# Mutating a nanobody against a Clostridium DUF6881 protein

A tryptophan on a β-strand is the most distinctive residue of this site on a DUF6881 domain-containing protein from Clostridium. Its large ring lies among other hydrophobic side chains, bordered by loops rich in acidic residues. The binder was a 126-residue nanobody. Structures and effects on binding alike came from prediction, so they are informed guesses rather than measurements.

Target sequence: MEYVKYIWIHNFEDEPILIYSELDKERNETRKVEFYKNGKTGCATDRMKHHTFLGLEPMPSIEQINEFEEFFAIPISNEEFEIVWKENAQKIIEKVHQE

Starting nanobody: QVQLVESGGGLVQAGGSLRLSCAASGRTDGLYAVGWFRQAQGKEREFVATIRWSSGTTYYTNSVKGRFTISRDDATNTVYLQMNSLKPEDTAIYYCAADANGFGVLTGTPELVNYWGQGTQVTVSS

Structure prediction before any mutation:
């Protein structure tokens, strides 16, 4: 698994500004957490969608994305991703299972 | 895969109107955004308008704001671009574009777009 943080600089009202992705060997998203300007968060797995959904195509490489000024993508550790996942997504998944 | 088929291009006098259509087929349930780019002769492909697939929110480049309207028919998975008050500088090949990960169409970054249509010519005579 590979883990990437994306910073997206834009002036849209309802698009994420920070994206955390878990990627498989083919660069398909397997988990995602998104953050919005208004404090809204989104998260997704192959079985759960909350304010967002997993991309159906492989993610572009970090090098490709970083060629464009509005993006800044960096690799992150599994540990950093899991902290973000626990804080923002795991509680939502557990709530769905309890209901 | 997603397939995009444009139609509605043509020749029109300045001040006139055209409506472009883009029919999307295939795995359309996972699209992030669908929109329009255009390419004038000798220029790079540029962003025109997009519609966010899940929310229906629309975005436009400044030069077409107030003249062009993008819309979607959910029943047919067809995206429309209504072009009013056309100017000679609107002359271009118009391409329908779609992506599934949010990095190409909404950001106006053609290099990151997942799917392209074949293009339809719009010519505005003065």
């Amino acid at each position: 698994m590979e883990y990437v943080k994306y910073i997206w600089i834009h002036n849209f009202e309802d698009e994420p500004i920070l994206i955390y992705s878990e990627l498989d060997k083919e660069r398909n998203e397997t988990r995602k957490v998104e953050f919005y300007k208004n404090g809204k968060t989104g998260c997704a797995t192959d079985r759960m969608k909350h304010h967002t959904f997993l991309g159906l195509e492989p993610m572009p490489s970090i090098e490709q994305i970083n060629e464009f000024e509005e993006f800044f993508a960096i690799p992150i550790s599994n540990e950093e991703f899991e902290i973000v996942w626990k804080e923002n997504a795991q509680k939502i998944i557990e709530k769905v299972h309890q209901e | 895969q997603v397939q995009l088929v444009e139609s509605g291009g043509g020749l029109v006098q300045a001040g006139g109107s055209l409506r472009l259509s883009c029919a999307a087929s295939g795995r359309t349930d996972g699209l992030y955004a669908v929109g329009w780019f255009r390419q004038a002769q000798g220029k790079e492909r540029e962003f025109v308008a997009t519609i966010r697939w899940s929310s229906g929110t629309t975005y436009y480049t400044n030069s077409v704001k107030g003249r062009f309207t993008i819309s979607r028919d959910d029943a047919t998975n067809t995206v429309y671009l209504q072009m009013n008050s056309l100017k000679p500088e609107d002359t271009a090949i118009y391409y329908c574009a779609a992506d599934a990960n949010g990095f190409g169409v909404l950001t106006g970054t053609p290099e990151l777009v997942n799917y392209w249509g074949q293009g339809t010519q719009v010519t505005v005579s003065s």

Numbering is sequential along each chain and follows no antibody scheme. At the start, the nanobody's CDR3 loop placed F103, L106 and T107 on the hydrophobic surface that includes the target's tryptophan, W8. The nanobody's Y32 in CDR1, and R52 and Y59 in CDR2, made polar contacts with target E15.

All mutations were in the nanobody. Each mutant was compared with its parent, the best design so far, and replaced it only by coming out ahead.

## T109V and V113A

T109V with V113A came out about level in the prediction. In CDR3, valine kept the threonine's packing on target F68 but, lacking a hydroxyl, lost the hydrogen bond to target E70. That bond therefore seemed dispensable. Position 113 made no lasting target contact with either side chain.

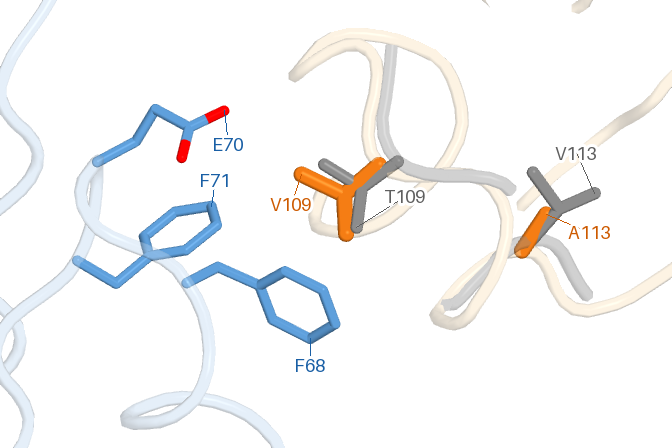
T109V and V113A near target F68, E70 and F71, with old side chains in gray, new ones in orange and target residues in blue. In every panel, a dashed line is a polar contact in that particular model; the discussion ignores those that don't recur across predictions.

## R27S and Y115L

R27S with Y115L was predicted to weaken binding greatly, and the mutant had no reliable placement on the target. R27 in CDR1 had only grazed target L56, whereas Y115 in CDR3 had packed against target E57 and hydrogen-bonded to it. Leucine cannot make that bond, so Y115L was the likelier cause.

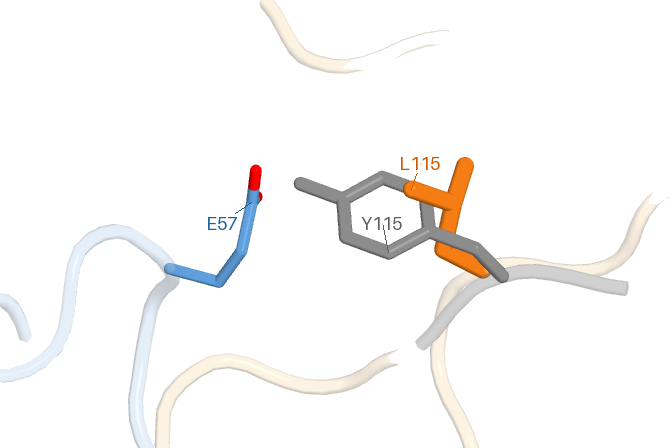
Y115L beside target E57.

## L106Y and Y115D

The L106Y and Y115D mutant fell far behind in the prediction, with no convincing bound arrangement. L106 had fitted against target W8, F12 and E15, where tyrosine may have been too bulky. Aspartate at 115 would also bring a negative charge toward target E57. Either mutation could have been responsible.

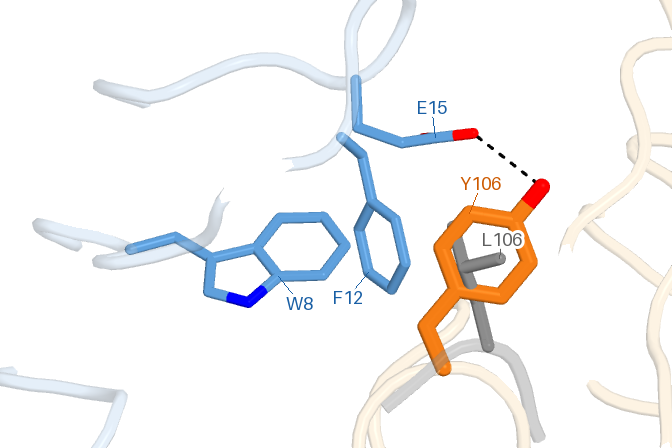
L106Y with target W8, F12 and E15.

## L31G and F103N

Combining L31G and F103N sharply weakened predicted binding and left the complex uncertain. L31 in CDR1 had merely brushed target F53, but F103 had nestled among target Y6, M59, P60, I65 and F71. A small, polar asparagine would fill that hydrophobic space poorly, although the glycine might also have loosened CDR1.

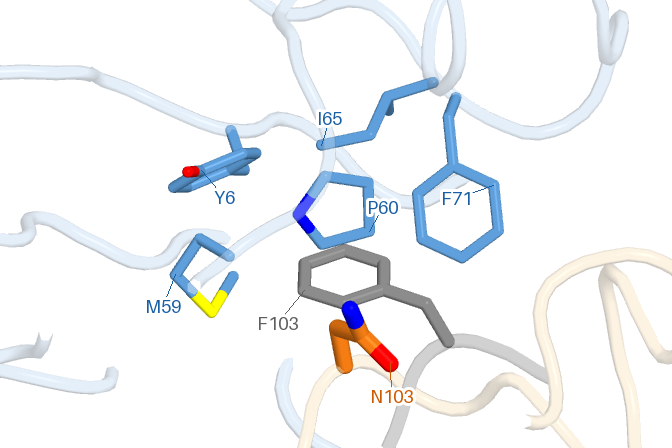
F103N among target Y6, M59, P60, I65 and F71.

## A100G and T109Y

A100G with T109Y left predicted binding essentially unchanged. In CDR3, the alanine's packing on target L56 and E57 gave way to backbone hydrogen bonds between glycine and the same residues. Y109 preserved the contact with target F68 and the hydrogen bond to E70, suggesting that this position had room for a ring.

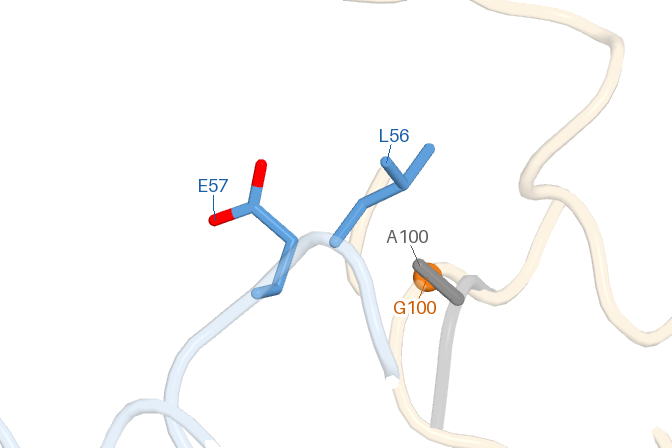
A100G next to target L56 and E57.

## R27Y and R52H

R27Y with R52H came out far behind in the prediction, which offered no dependable binding geometry. R52 had formed a salt bridge with target E15, and the shorter, mostly neutral histidine would be a poor substitute in that role. R27 had scarcely reached target L56, but a penalty from the tyrosine could not be excluded.

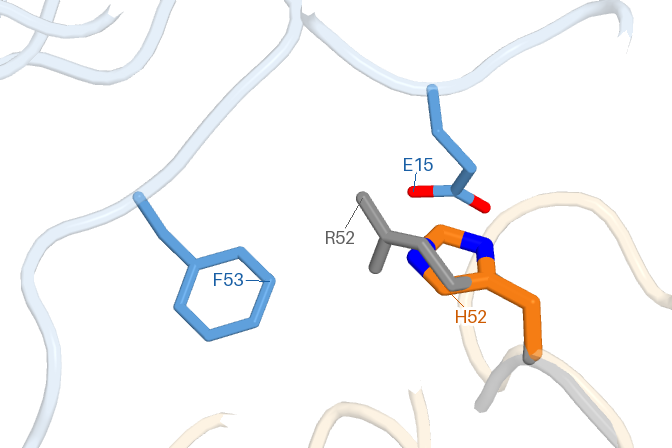
R52H, overlaid on the parent's pose, with target E15 and F53.

## R52F and L106H

R52F with L106H was predicted to strengthen binding, and this mutant became the parent. F52 exchanged the salt bridge for packing on target W8, F12 and E15, the residues L106 had covered, while H106 touched only W8. The nanobody shifted, and its Y32 left target E15 to hydrogen-bond with target E29 and K32. With so much rearranged, this comparison could not assign the gain to either mutation.

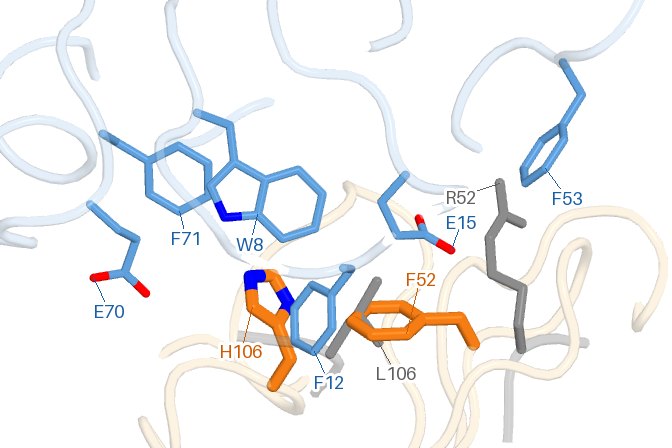
R52F and L106H with target W8, F12, E15, F53, E70 and F71.

## N101T and H106L

N101T with H106L dropped far behind in the prediction and could not be placed with confidence. N101 in CDR3 had packed on target E57 and P60 and hydrogen-bonded to the backbone of P58, which the shorter threonine might not reach. The histidine against target W8 was removed too, so the cause was ambiguous.

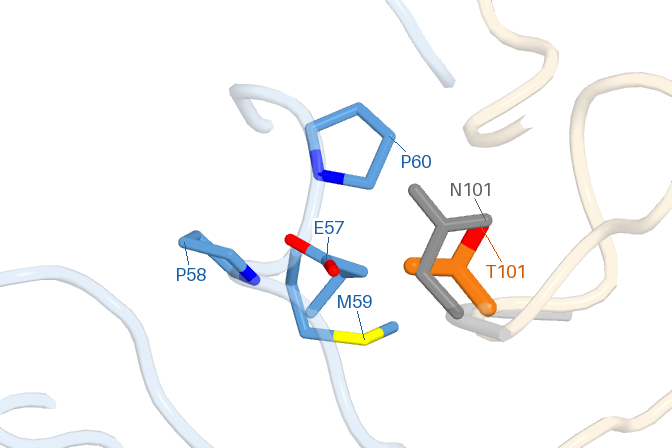
N101T alongside target E57, P58, M59 and P60.

## Y32K and T57Y

Predicted binding weakened with Y32K and T57Y. The nanobody's Y32 had hydrogen-bonded to target E29 and K32 and to the backbone of F53 and G55. Lysine retained only the interactions with F53 and put its positive charge near target K32, a plausible source of repulsion. In CDR2, position 57 packed on target F12 as either threonine or tyrosine.

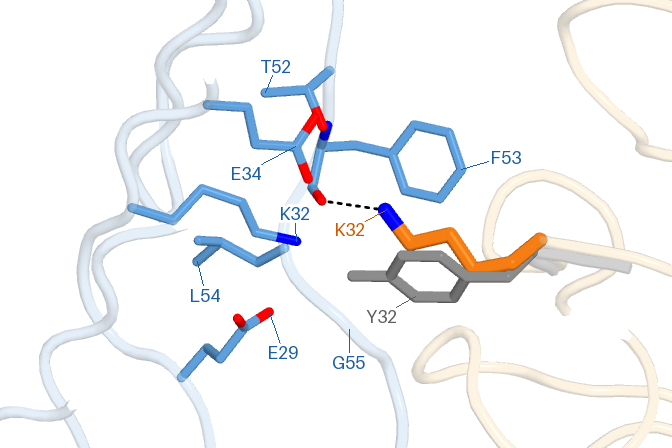
Y32K with target E29, K32, E34 and T52 through G55.

## T109V

T109V alone made no appreciable difference to predicted binding. In this parent, T109 packed on target F68 without hydrogen-bonding to E70. Valine, nearly identical in shape, made the same contact.

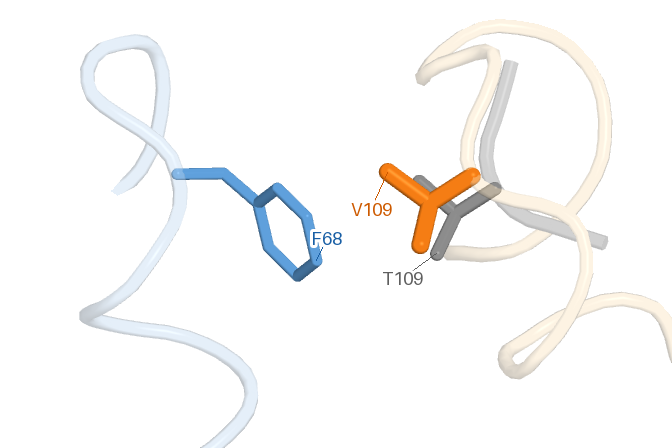
T109V against target F68.

## G30A and Y115T

G30A with Y115T was predicted to weaken binding severely, leaving no trustworthy complex. G30 in CDR1 had only skimmed target F53 and L56, though glycine can matter for a loop's shape. Threonine at 115 offered a hydroxyl, but probably lacked the reach and broad face that tyrosine presented to target E57.

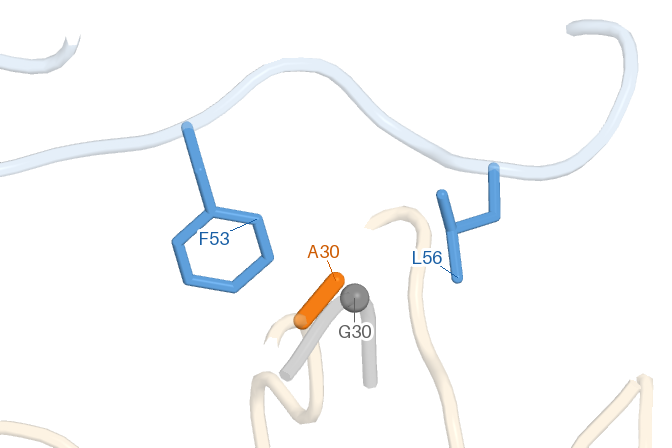
G30A near target F53 and L56.

## H106L

H106L by itself came out far behind in the prediction. Leucine packed on target W8 just as histidine had, so the local contacts did not explain the loss. Elsewhere, the nanobody's Y32 abandoned target E29 and K32 and returned to E15, suggesting that histidine helped hold the shifted arrangement. This reversal alone could also account for the N101T and H106L result.

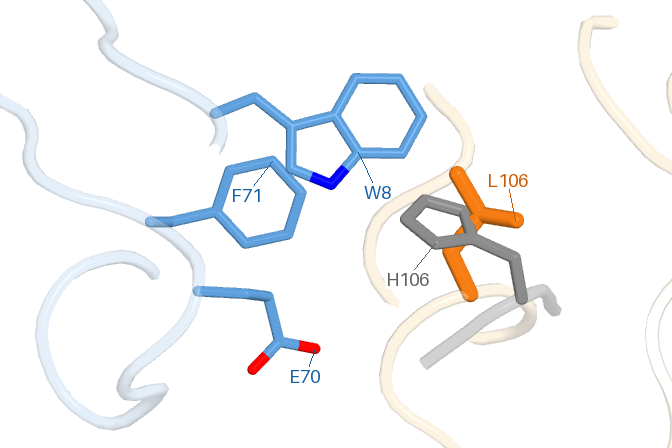
H106L with target W8, E70 and F71.

## N101I and T109V

N101I with T109V came out ahead in the prediction, and both were carried forward. Isoleucine gave up the hydrogen bond to the backbone of target P58, kept the packing on E57 and P60, and added M59, a suitably nonpolar partner. The nanobody's S55 and T57 also gained hydrogen bonds to target D14. V109 still rested on target F68. Since T109V alone had been neutral in the same parent, N101I probably supplied the gain.

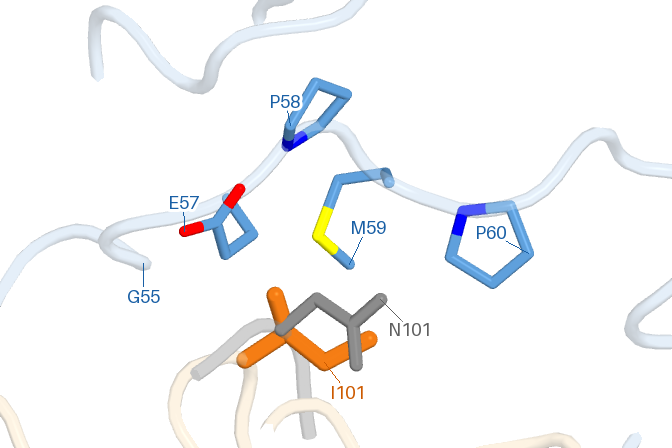
N101I with target G55 and E57 through P60.

## V109L and Y115I

V109L with Y115I greatly weakened predicted binding, and no credible complex emerged. Position 109, beside target F68, had earlier accepted the larger tyrosine, so the size of leucine was an unlikely explanation. Suspicion fell again on position 115, where isoleucine could not hydrogen-bond to target E57.

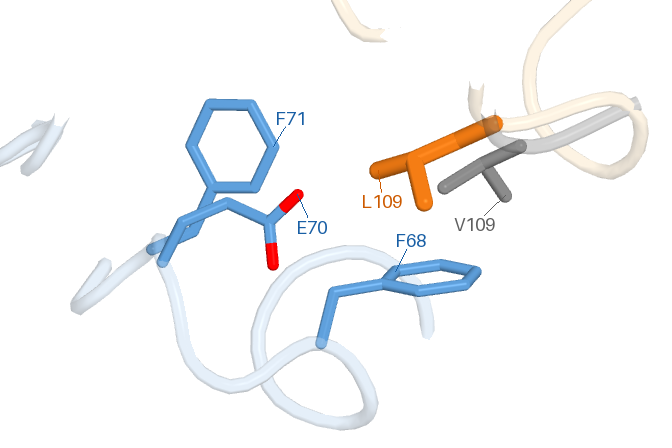
V109L near target F68, E70 and F71.

## G102Y

G102Y put the mutant far behind in the prediction. The CDR3 glycine had made only glancing contact with target W8 and E15, whereas tyrosine packed on W8, P16, I19 and E34 and hydrogen-bonded to E34. Meanwhile, the nanobody's F52, S55 and T57 all lost hold of target D14. The added bulk may have displaced CDR2 or strained CDR3, costing more than the new contacts returned.

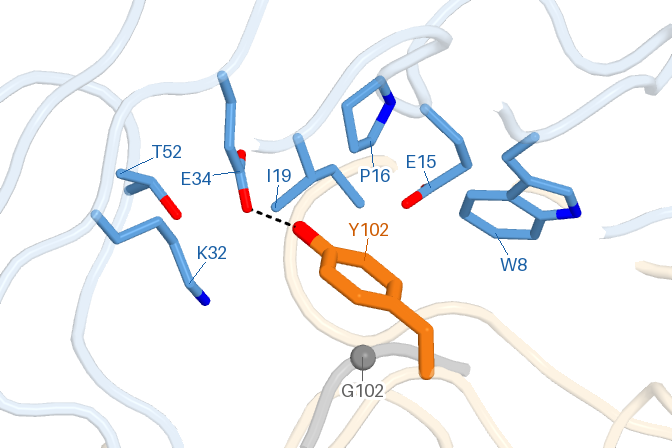
G102Y among target W8, E15, P16, I19, K32, E34 and T52.

## F52R

F52R, which restored the original arginine, was predicted to strengthen binding and gave the next parent. Phenylalanine had by now come to lie against target D14 and E15. Arginine kept that packing and formed salt bridges with both, a better chemical match for an acidic loop. In hindsight, the earlier gain from R52F and L106H probably owed more to the histidine.

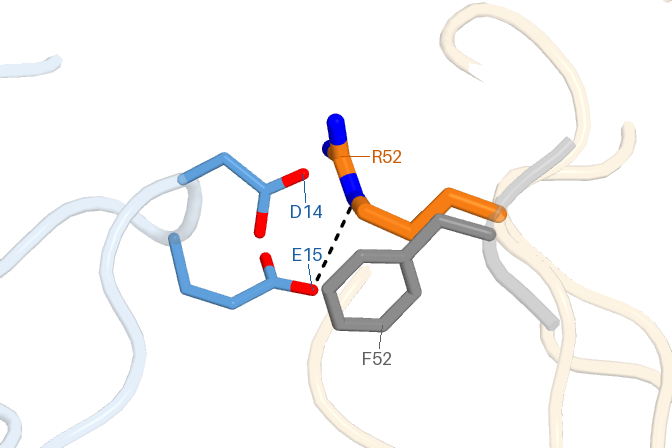
F52R beside target D14 and E15.

## G102L and H106L

G102L with H106L came out far behind in the prediction. L102 packed on target W8, P16 and I19, while the nanobody's F103 lost W8 and I19, as though its neighbour had crowded it out. H106 had packed on target F12 and E15 and hydrogen-bonded to E15; leucine touched W8 and E15 without that bond. Both changes echoed earlier losses, and their shares could not be separated.

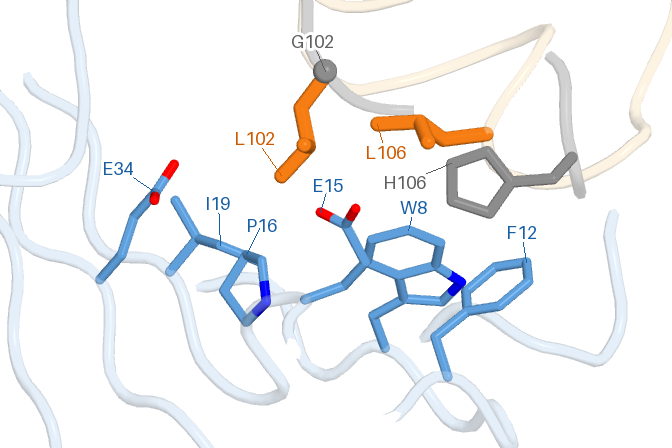
G102L and H106L with target W8, F12, E15, P16, I19 and E34.

## R27Q and Y32I

With R27Q and Y32I, predicted binding was much weaker. R27 had packed on target L56, which glutamine hardly reached. Isoleucine at 32 still touched target F53 but lost the tyrosine's hydrogen bonds to target K32 and the backbone of F53 and G55. Losing those bonds was plausibly the larger cost, although neither mutation was tested alone.

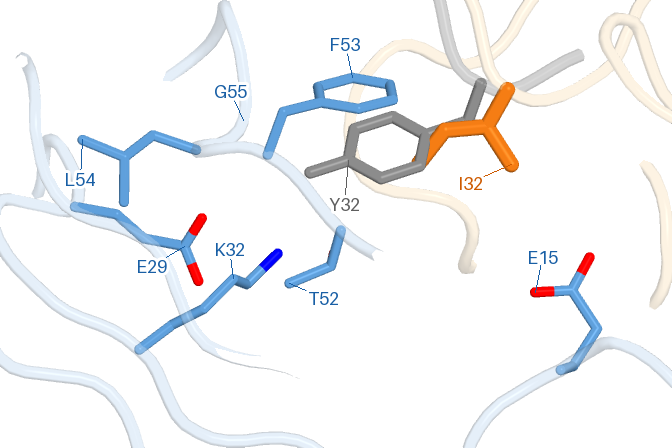
Y32I with target E15, E29, K32 and T52 through G55.

## The final design

The best design overall was the parent produced by F52R. It differed from the start by N101I, L106H and T109V, and came out far ahead of it in the prediction, with a confidently modelled interface.

Final nanobody: QVQLVESGGGLVQAGGSLRLSCAASGRTDGLYAVGWFRQAQGKEREFVATIRWSSGTTYYTNSVKGRFTISRDDATNTVYLQMNSLKPEDTAIYYCAADAIGFGVHTGVPELVNYWGQGTQVTVSS

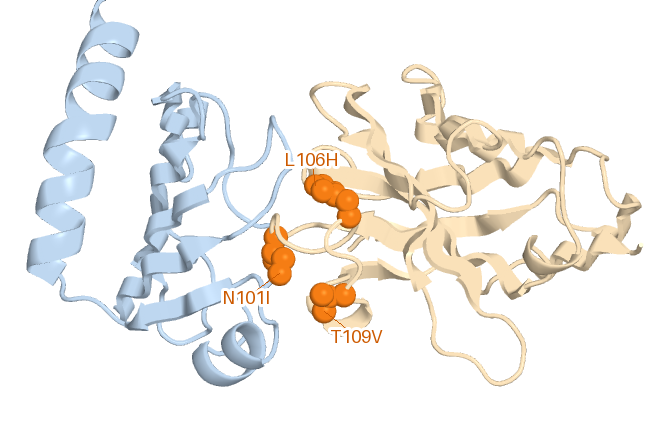
The whole final complex, with the target in pale blue, the nanobody in pale orange and side chains that differ from the start as orange spheres.

## What this target wants from a binder

The predictions favored a hydrophobic CDR3 core. The nanobody's F103 sat among target Y6, W8, I19, M59, I65 and F71, with T107 and L112 covering nearby surface. Nonpolar isoleucine was preferred to asparagine at 101, against target M59 and P60. Between I101 and F103, position 102 was best left as glycine, since bulky replacements made more contacts of their own yet belonged to designs with much weaker predicted binding.

Around this core, the predictions favored polar partners for the target's loops. The acidic D14 and E15 were best met by the nanobody's R52 and H106, supported by hydroxyls from S55, T57 and Y59. Tyrosine suited position 32, against target K32, F53 and G55, and position 115, against target E57. Every mutant lacking either tyrosine fell behind, though each also carried a second mutation. Position 109, on target F68, was permissive, accepting threonine, valine or tyrosine.

On these predictions, a binder should avoid bulk at 102, a return to leucine at 106 and, less certainly, a small polar residue at 103, a positive charge facing target K32 or the loss of either tyrosine.